Fitting a minibinder to a sugar N-acetyltransferase

A cysteine on a strand, flanked by a glycine and a proline, is the landmark of this site on UDP-4-amino-4,6-dideoxy-N-acetyl-beta-L-altrosamine N-acetyltransferase from Bacillaceae. A 69-residue minibinder lays two helices against it. Every structure and binding outcome here is computed, with nothing measured.

Target sequence: MAQLIDYELITINETYLSLLLKWRNSDHIRAHMYSDHRITMEEHRNWYSKVQTDDTVMVKVCCYQGCPIGVVNINDINRKHERCYWGFYIGDVNAPKGSGTMMGILALDFIFKELKIRKLCAEVIDFNEKSFHYHKKLGFVPEGRFRNHITKNGNEVDVIPMALFADRWEEAKNNLLSRHSSS

Starting binder: MRRSSRTERERRALDRSRRFLQEVARDSKNGEGRRELFGLFEHLVRFFRRHGLDVSELVAIYREVVASQ

Predicted starting complex, target first:
Amino acid sequence: MAQLIDYELITINETYLSLLLKWRNSDHIRAHMYSDHRITMEEHRNWYSKVQTDDTVMVKVCCYQGCPIGVVNINDINRKHERCYWGFYIGDVNAPKGSGTMMGILALDFIFKELKIRKLCAEVIDFNEKSFHYHKKLGFVPEGRFRNHITKNGNEVDVIPMALFADRWEEAKNNLLSRHSSS
Amino acid sequence: MRRSSRTERERRALDRSRRFLQEVARDSKNGEGRRELFGLFEHLVRFFRRHGLDVSELVAIYREVVASQ
């Protein structure tokens, strides 16, 4: 039975670059990205180099029982306003059921407790109903609608900005754990 | 005879590790790819040790994967 103790977040390093590139270029991941562009290894290594030196970005790899299953991107970290954005995906199609929730719990604990973020923001593409539901489960609340904000596959689509505040996280986390508890 | 419910959790962890290492090895055909494979294996070893899982069987899996390249 998959339990929170079996998951961990680790900081990206060179060991994971090829795996992350493969995931990023897979059809199921690209379908929900702002860009449908396939990434070359050269572009990917350039991105990694920037991540290593950019204090406004952090990339975590989520592991289940030591095996990488997903990625959490934390970006636009603003220390003055204690605000950042995040994005994520599960790359391993064989990840246990509930892994997205477990990854979310670990990521939000890190963001709110270690990074001391006050407001966590997300942008959800309108047609990505699974992501919208997932964010609502984590306690995010919509803050508006950006109409025709991006172009995806020749179509203009809306984007829903959402946010979760630090003082709401412990309650949301407890609700999540009670729903997934199967002790 | 010390097979228990912990053995099932351990079996699942080993099966997942085998599948993962095989997949990574299939995608890694050069020296850099071999270093990535070893680094991922080292992380698995650390997890297994931390949780009291069978490291010797994990090592055997890794050796099989490397030999099949």

Substitutions are always in the binder, and each step is compared with the running best, initially the starting design.

Step 1. The binder's Ala13, in helix 1, rests against the target's Gln65. What does A13H do?

Result: Predicted binding is weaker. Histidine still touches Gln65, but the binder's Glu23 loses its salt bridge to the target's Lys22, and the binder's His43 its hydrogen bond to the target's Glu8. The larger ring may nudge the helices out of place.

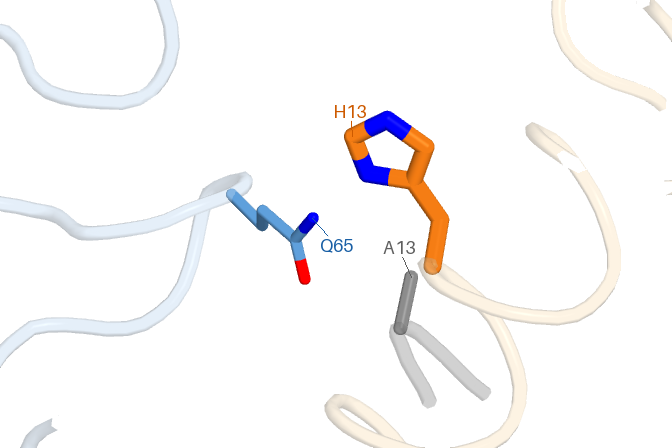
A13H beside the target's Gln65, with the old side chain gray, the new one orange and target residues blue. Dashes in these pictures mark polar contacts in a single prediction; a bond that most other predictions lack is treated as absent in the text.

Step 2. Besides Ala13 on Gln65, helix 1 sets Phe20 against the target's Leu19, Cys67 and Pro68, while His51 in helix 2 grazes the target's Ile5. How do A13V, F20W and H51N fare together?

Result: The set is predicted to be strongly deleterious, and no reliable docked structure emerges. Added bulk on helix 1 could be responsible, but no substitution is isolated.

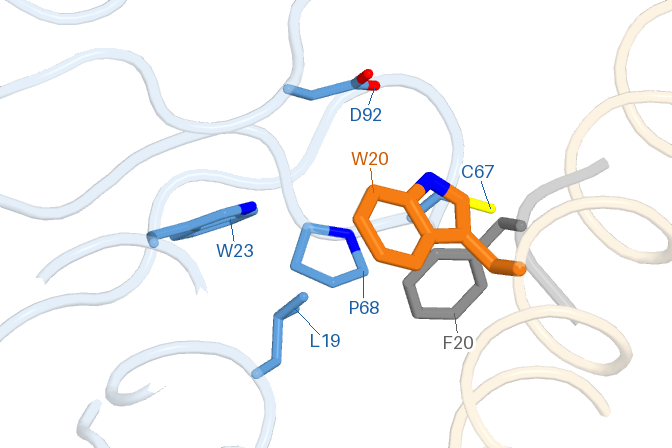
F20W with the target's Leu19, Trp23, Cys67, Pro68 and Asp92.

Step 3. The binder's Arg19 has no lasting partner, Glu36 touches the target's Thr15 and hydrogen-bonds to Ser18, and Phe47 covers the target's Gln65 and Gly66. What follows from R19F, E36A and F47H?

Result: They are expected to hurt badly. Phe19 finds no steady partner, Ala36 keeps only Thr15, and His47 stays on Gln65 and Gly66. Losing the Ser18 bond and making position 47 more polar are both plausible costs.

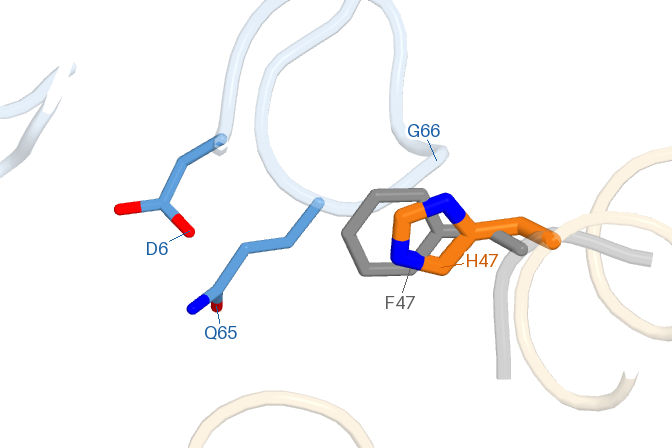
F47H with the target's Asp6, Gln65 and Gly66.

Step 4. Leu40, in the binder's helix 2, lies against the target's Thr15 and Tyr16. What is the effect of L40E?

Result: Predicted binding is far weaker, and the binder cannot be placed with confidence. A carboxylate here probably gives up water without gaining a compensating partner.

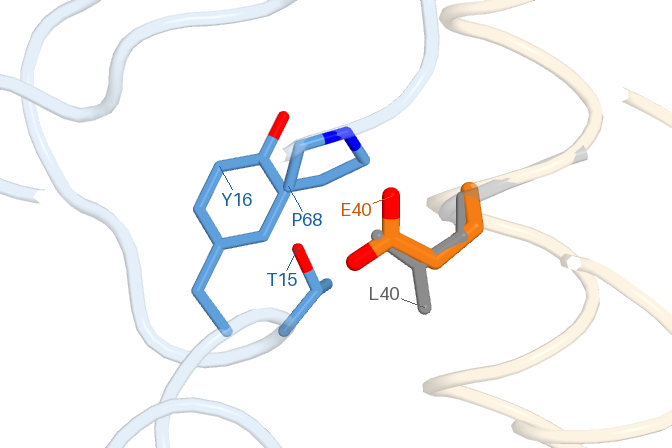
L40E with the target's Thr15, Tyr16 and Pro68.

Step 5. The binder's Glu32, in helix 2, forms a salt bridge with the target's Arg45. What happens with E32D?

Result: The change is predicted to be neutral. The shorter acid loses the bridge, which suggests that this pair adds little, as is common for charges exposed to water.

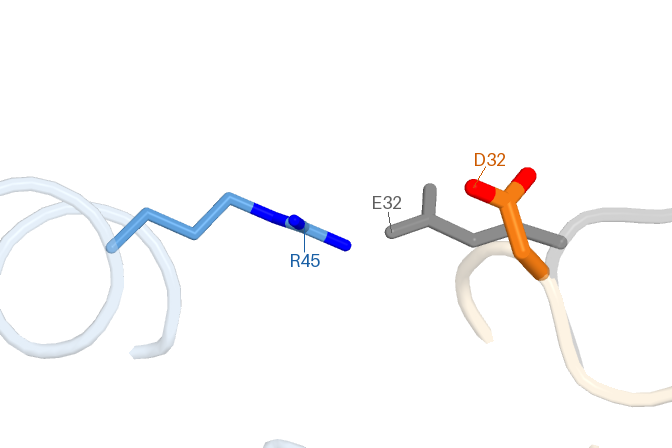
E32D with the target's Arg45.

Step 6. The binder's Phe20 meets the target's Leu19, Cys67 and Pro68. How does F20Q compare?

Result: It is expected to hurt. Glutamine retains Cys67 and Pro68 but loses Leu19, and the binder's Leu40 leaves the target's Thr15 and Tyr16. A long polar side chain may suit this largely nonpolar patch poorly.

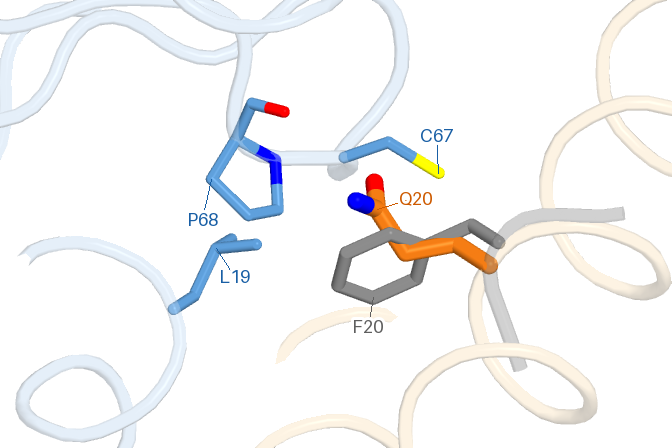
F20Q with the target's Leu19, Cys67 and Pro68.

Step 7. Arg50, in the binder's helix 2, pairs with the target's Glu8. What does R50I bring?

Result: Predicted binding is essentially unchanged. Isoleucine makes no lasting target contact, so this salt bridge also appears dispensable.

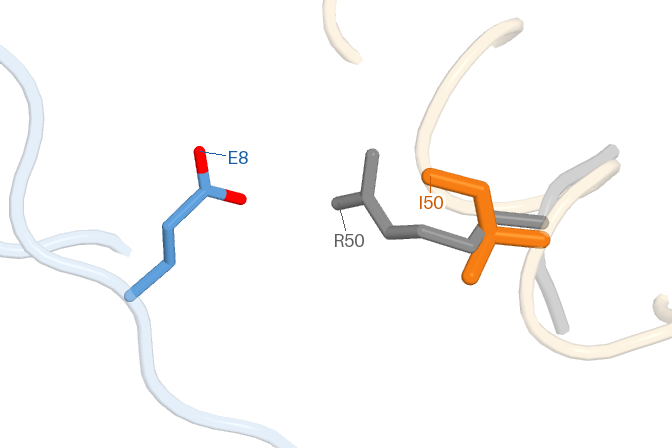
R50I with the target's Glu8.

Step 8. The binder's His43, in helix 2, hydrogen-bonds to the target's Glu8 and leans on Ile10 and Gly66. What comes of H43N?

Result: The substitution is predicted to be beneficial and is carried into the running best. Asparagine trades those contacts for a hydrogen bond to the Gly66 backbone. The binder's Phe47 now also reaches the target's Asp6, and His51 settles onto the target's Ile5. The compact amide probably lets helix 2 sit closer.

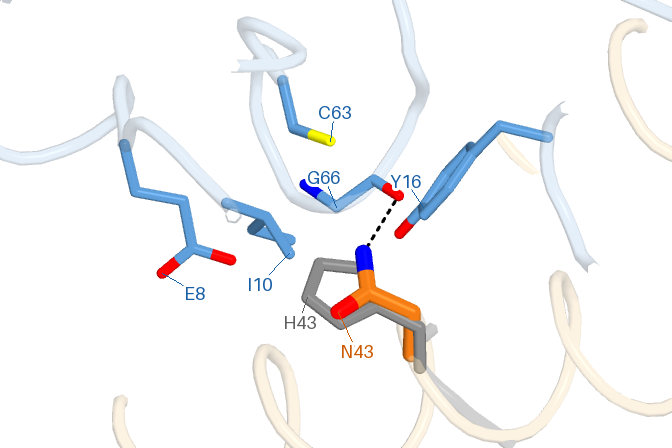
H43N with the target's Glu8, Ile10, Tyr16, Cys63 and Gly66.

Step 9. The binder's Arg9 and Glu23 form salt bridges with the target's Asp6 and Lys22, respectively. Its Glu36 touches the target's Thr15 and now bonds to both the side chain and backbone of Ser18. What do R9P, E23K and E36D do?

Result: Predicted binding weakens. Both bridges vanish, and Asp36 keeps Thr15 but loses Ser18. Proline may disturb helix 1, lysine faces a like charge, and aspartate seems too short, though their shares cannot be separated.

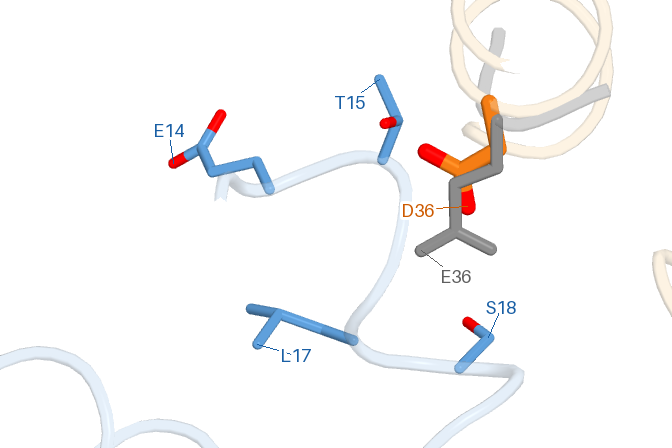
E36D with the target's Glu14, Thr15, Leu17 and Ser18.

Step 10. Along helix 2, Glu36 holds the target's Thr15 and Ser18, Leu44 contacts its Gly66 and Cys67, and His51 its Ile5. How do E36Q, L44Q and H51Q perform?

Result: Together they are predicted to be deleterious. Gln36 keeps the Ser18 side-chain bond but loses the backbone one, Gln44 stays on Gly66 and Cys67, and Gln51 gains a bond to the Ile5 backbone. A looser hold on Ser18 or a polar group over Cys67 may outweigh that gain.

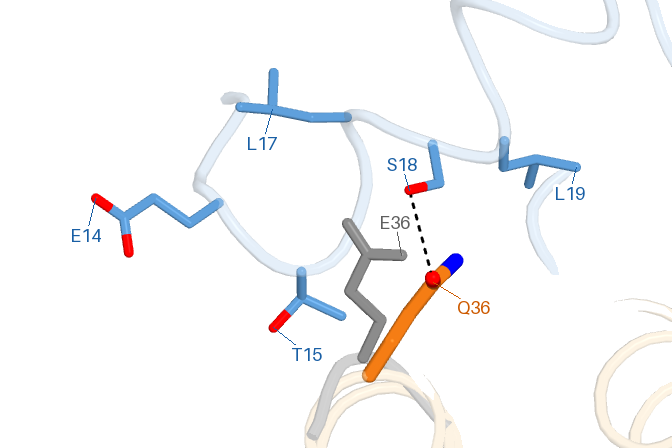
E36Q with the target's Glu14, Thr15, Leu17, Ser18 and Leu19.

Step 11. In helix 1, Arg16 lies along the target's Tyr64, Cys67 and Pro96, and Asp27 pairs with its Lys22. Glu32 still bridges to the target's Arg45. What results from R16V, D27L and E32Q?

Result: The combination is predicted to be neutral, so the running best stands. Val16 fits against Tyr64, Gln65 and Cys67, Leu27 against Ser18, Leu19 and Lys22, and Gln32 lets go of Arg45. New packing, and a bridge from the binder's Arg19 to the target's Asp92, may offset the lost charge pairs.

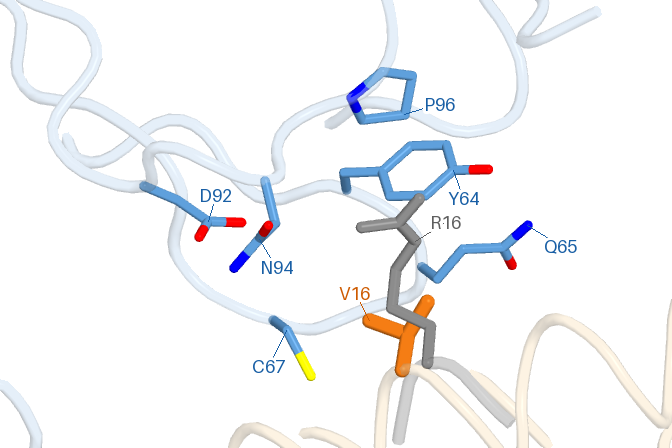
R16V with the target's Tyr64, Gln65, Cys67, Asp92, Asn94 and Pro96.

Step 12. The binder's Arg16 contacts the target's Tyr64, Cys67 and Pro96, Gly39 brushes its Thr15, and Asn43 bonds to its Gly66. What about R16Y, G39Q and N43V?

Result: Predicted binding is much weaker, with no dependable arrangement of the complex. Valine's side chain cannot bond to Gly66, and the tyrosine or glutamine may crowd the interface, but the cause remains uncertain.

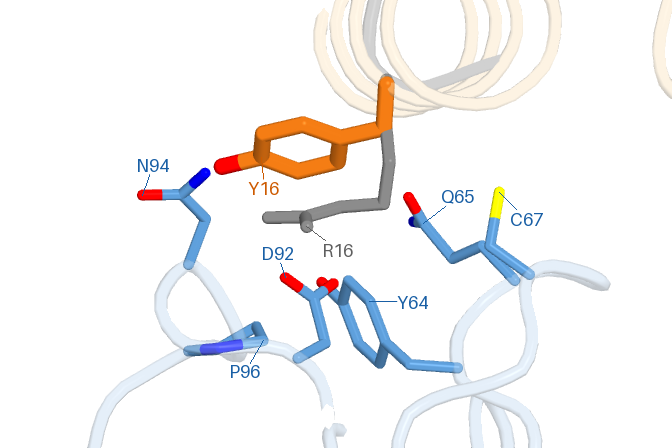
R16Y, laid onto the earlier design's pose, with the target's Tyr64, Gln65, Cys67, Asp92, Asn94 and Pro96.

Step 13. The binder's Asn43 hydrogen-bonds to the backbone of the target's Gly66. How does N43E fare?

Result: This is expected to hurt. Glutamate loses that bond and only skims the target's Ile10, Asn13 and Tyr16. It has no side-chain hydrogen to donate and may be repelled by the target's Glu8.

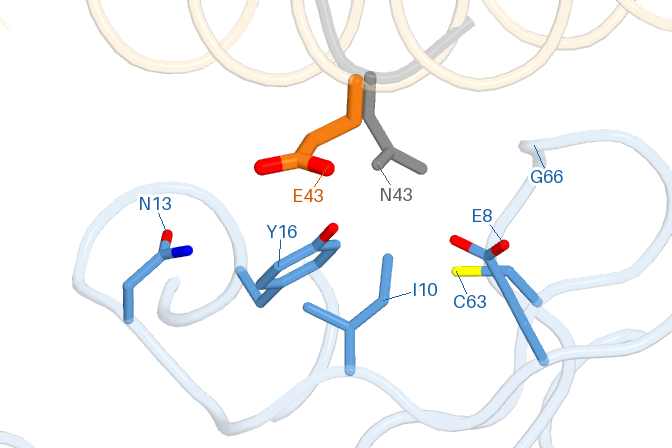
N43E with the target's Glu8, Ile10, Asn13, Tyr16, Cys63 and Gly66.

Step 14. The binder's Arg16, Phe20 and Leu44 all touch the target's Cys67. Arg16 also meets Tyr64 and Pro96, Phe20 meets Leu19 and Pro68, and Leu44 meets Gly66. What do R16T, F20S and L44I do?

Result: Predicted binding is stronger, and all three enter the running best. Thr16 keeps Tyr64 and Cys67 and adds a hydrogen bond to Gln65, Ser20 touches only Cys67, and Ile44 preserves leucine's contacts. Shorter side chains may let helix 1 approach more closely, which could explain why serine is accepted here when glutamine alone was not. The credit belongs to the set.

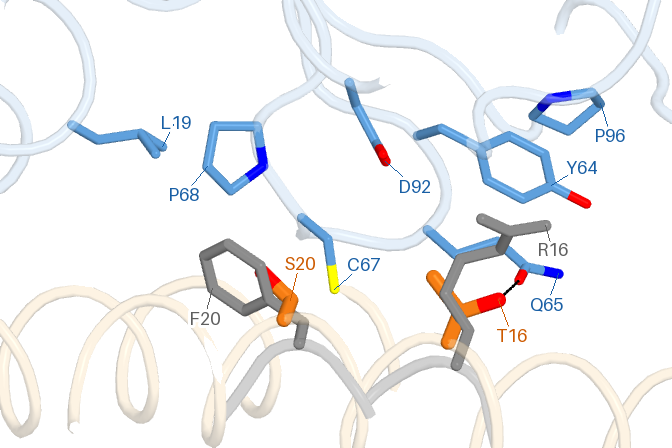
R16T and F20S with the target's Leu19, Tyr64, Gln65, Cys67, Pro68, Asp92 and Pro96.

Step 15. The binder's Arg19 and its loop residue Ser28 lightly brush the target's Asn94 and Ser18, respectively, while Phe47 spans the target's Asp6, Gln65 and Gly66. What follows from R19Q, S28T and F47L?

Result: The set is expected to hurt severely, leaving no trustworthy model of the complex. Loss of the flat ring is the likeliest cause, since the other residues had little contact, but it is not tested alone.

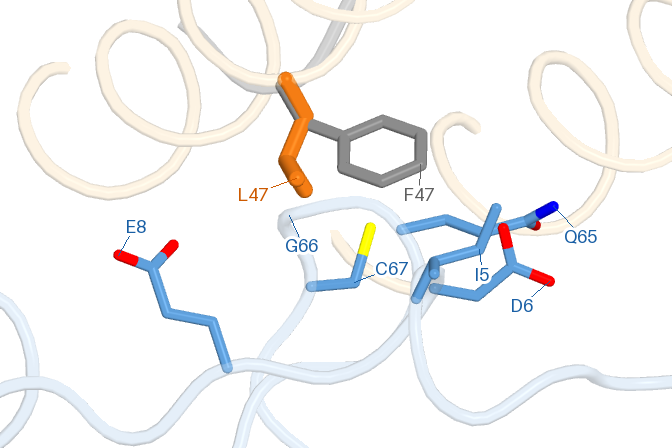
F47L, laid onto the earlier design's pose, with the target's Ile5, Asp6, Glu8, Gln65, Gly66 and Cys67.

The best design overall comes from step 14 and carries R16T, F20S, H43N and L44I. Its predicted binding is far stronger than the starting design's, and its interface is modelled with confidence.

Final binder: MRRSSRTERERRALDTSRRSLQEVARDSKNGEGRRELFGLFENIVRFFRRHGLDVSELVAIYREVVASQ

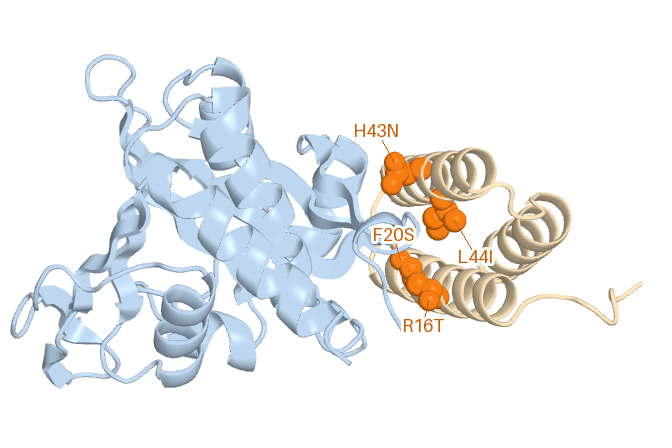
The final complex, with the target pale blue, the binder pale orange and side chains that differ from the start as orange spheres.

The predictions favor a close fit around the target's Tyr64 to Pro68. The clearest preferences are at binder position 43, for a compact amide that bonds to the Gly66 backbone, and position 40, for leucine over an acid; Leu40 ends up against Pro68. Small threonine and serine at 16 and 20 are favored together with nonpolar isoleucine at 44, all touching Cys67. Phe47 over Gln65 and Gly66, and Glu36 bonded to Ser18, look worth keeping, although they were changed only in combinations.

The salt bridges from binder positions 32 and 50 appear optional. The predictions argue against glutamate at 40 or 43, histidine at 13 and glutamine at 20, and more tentatively against tyrosine at 16 or tryptophan at 20.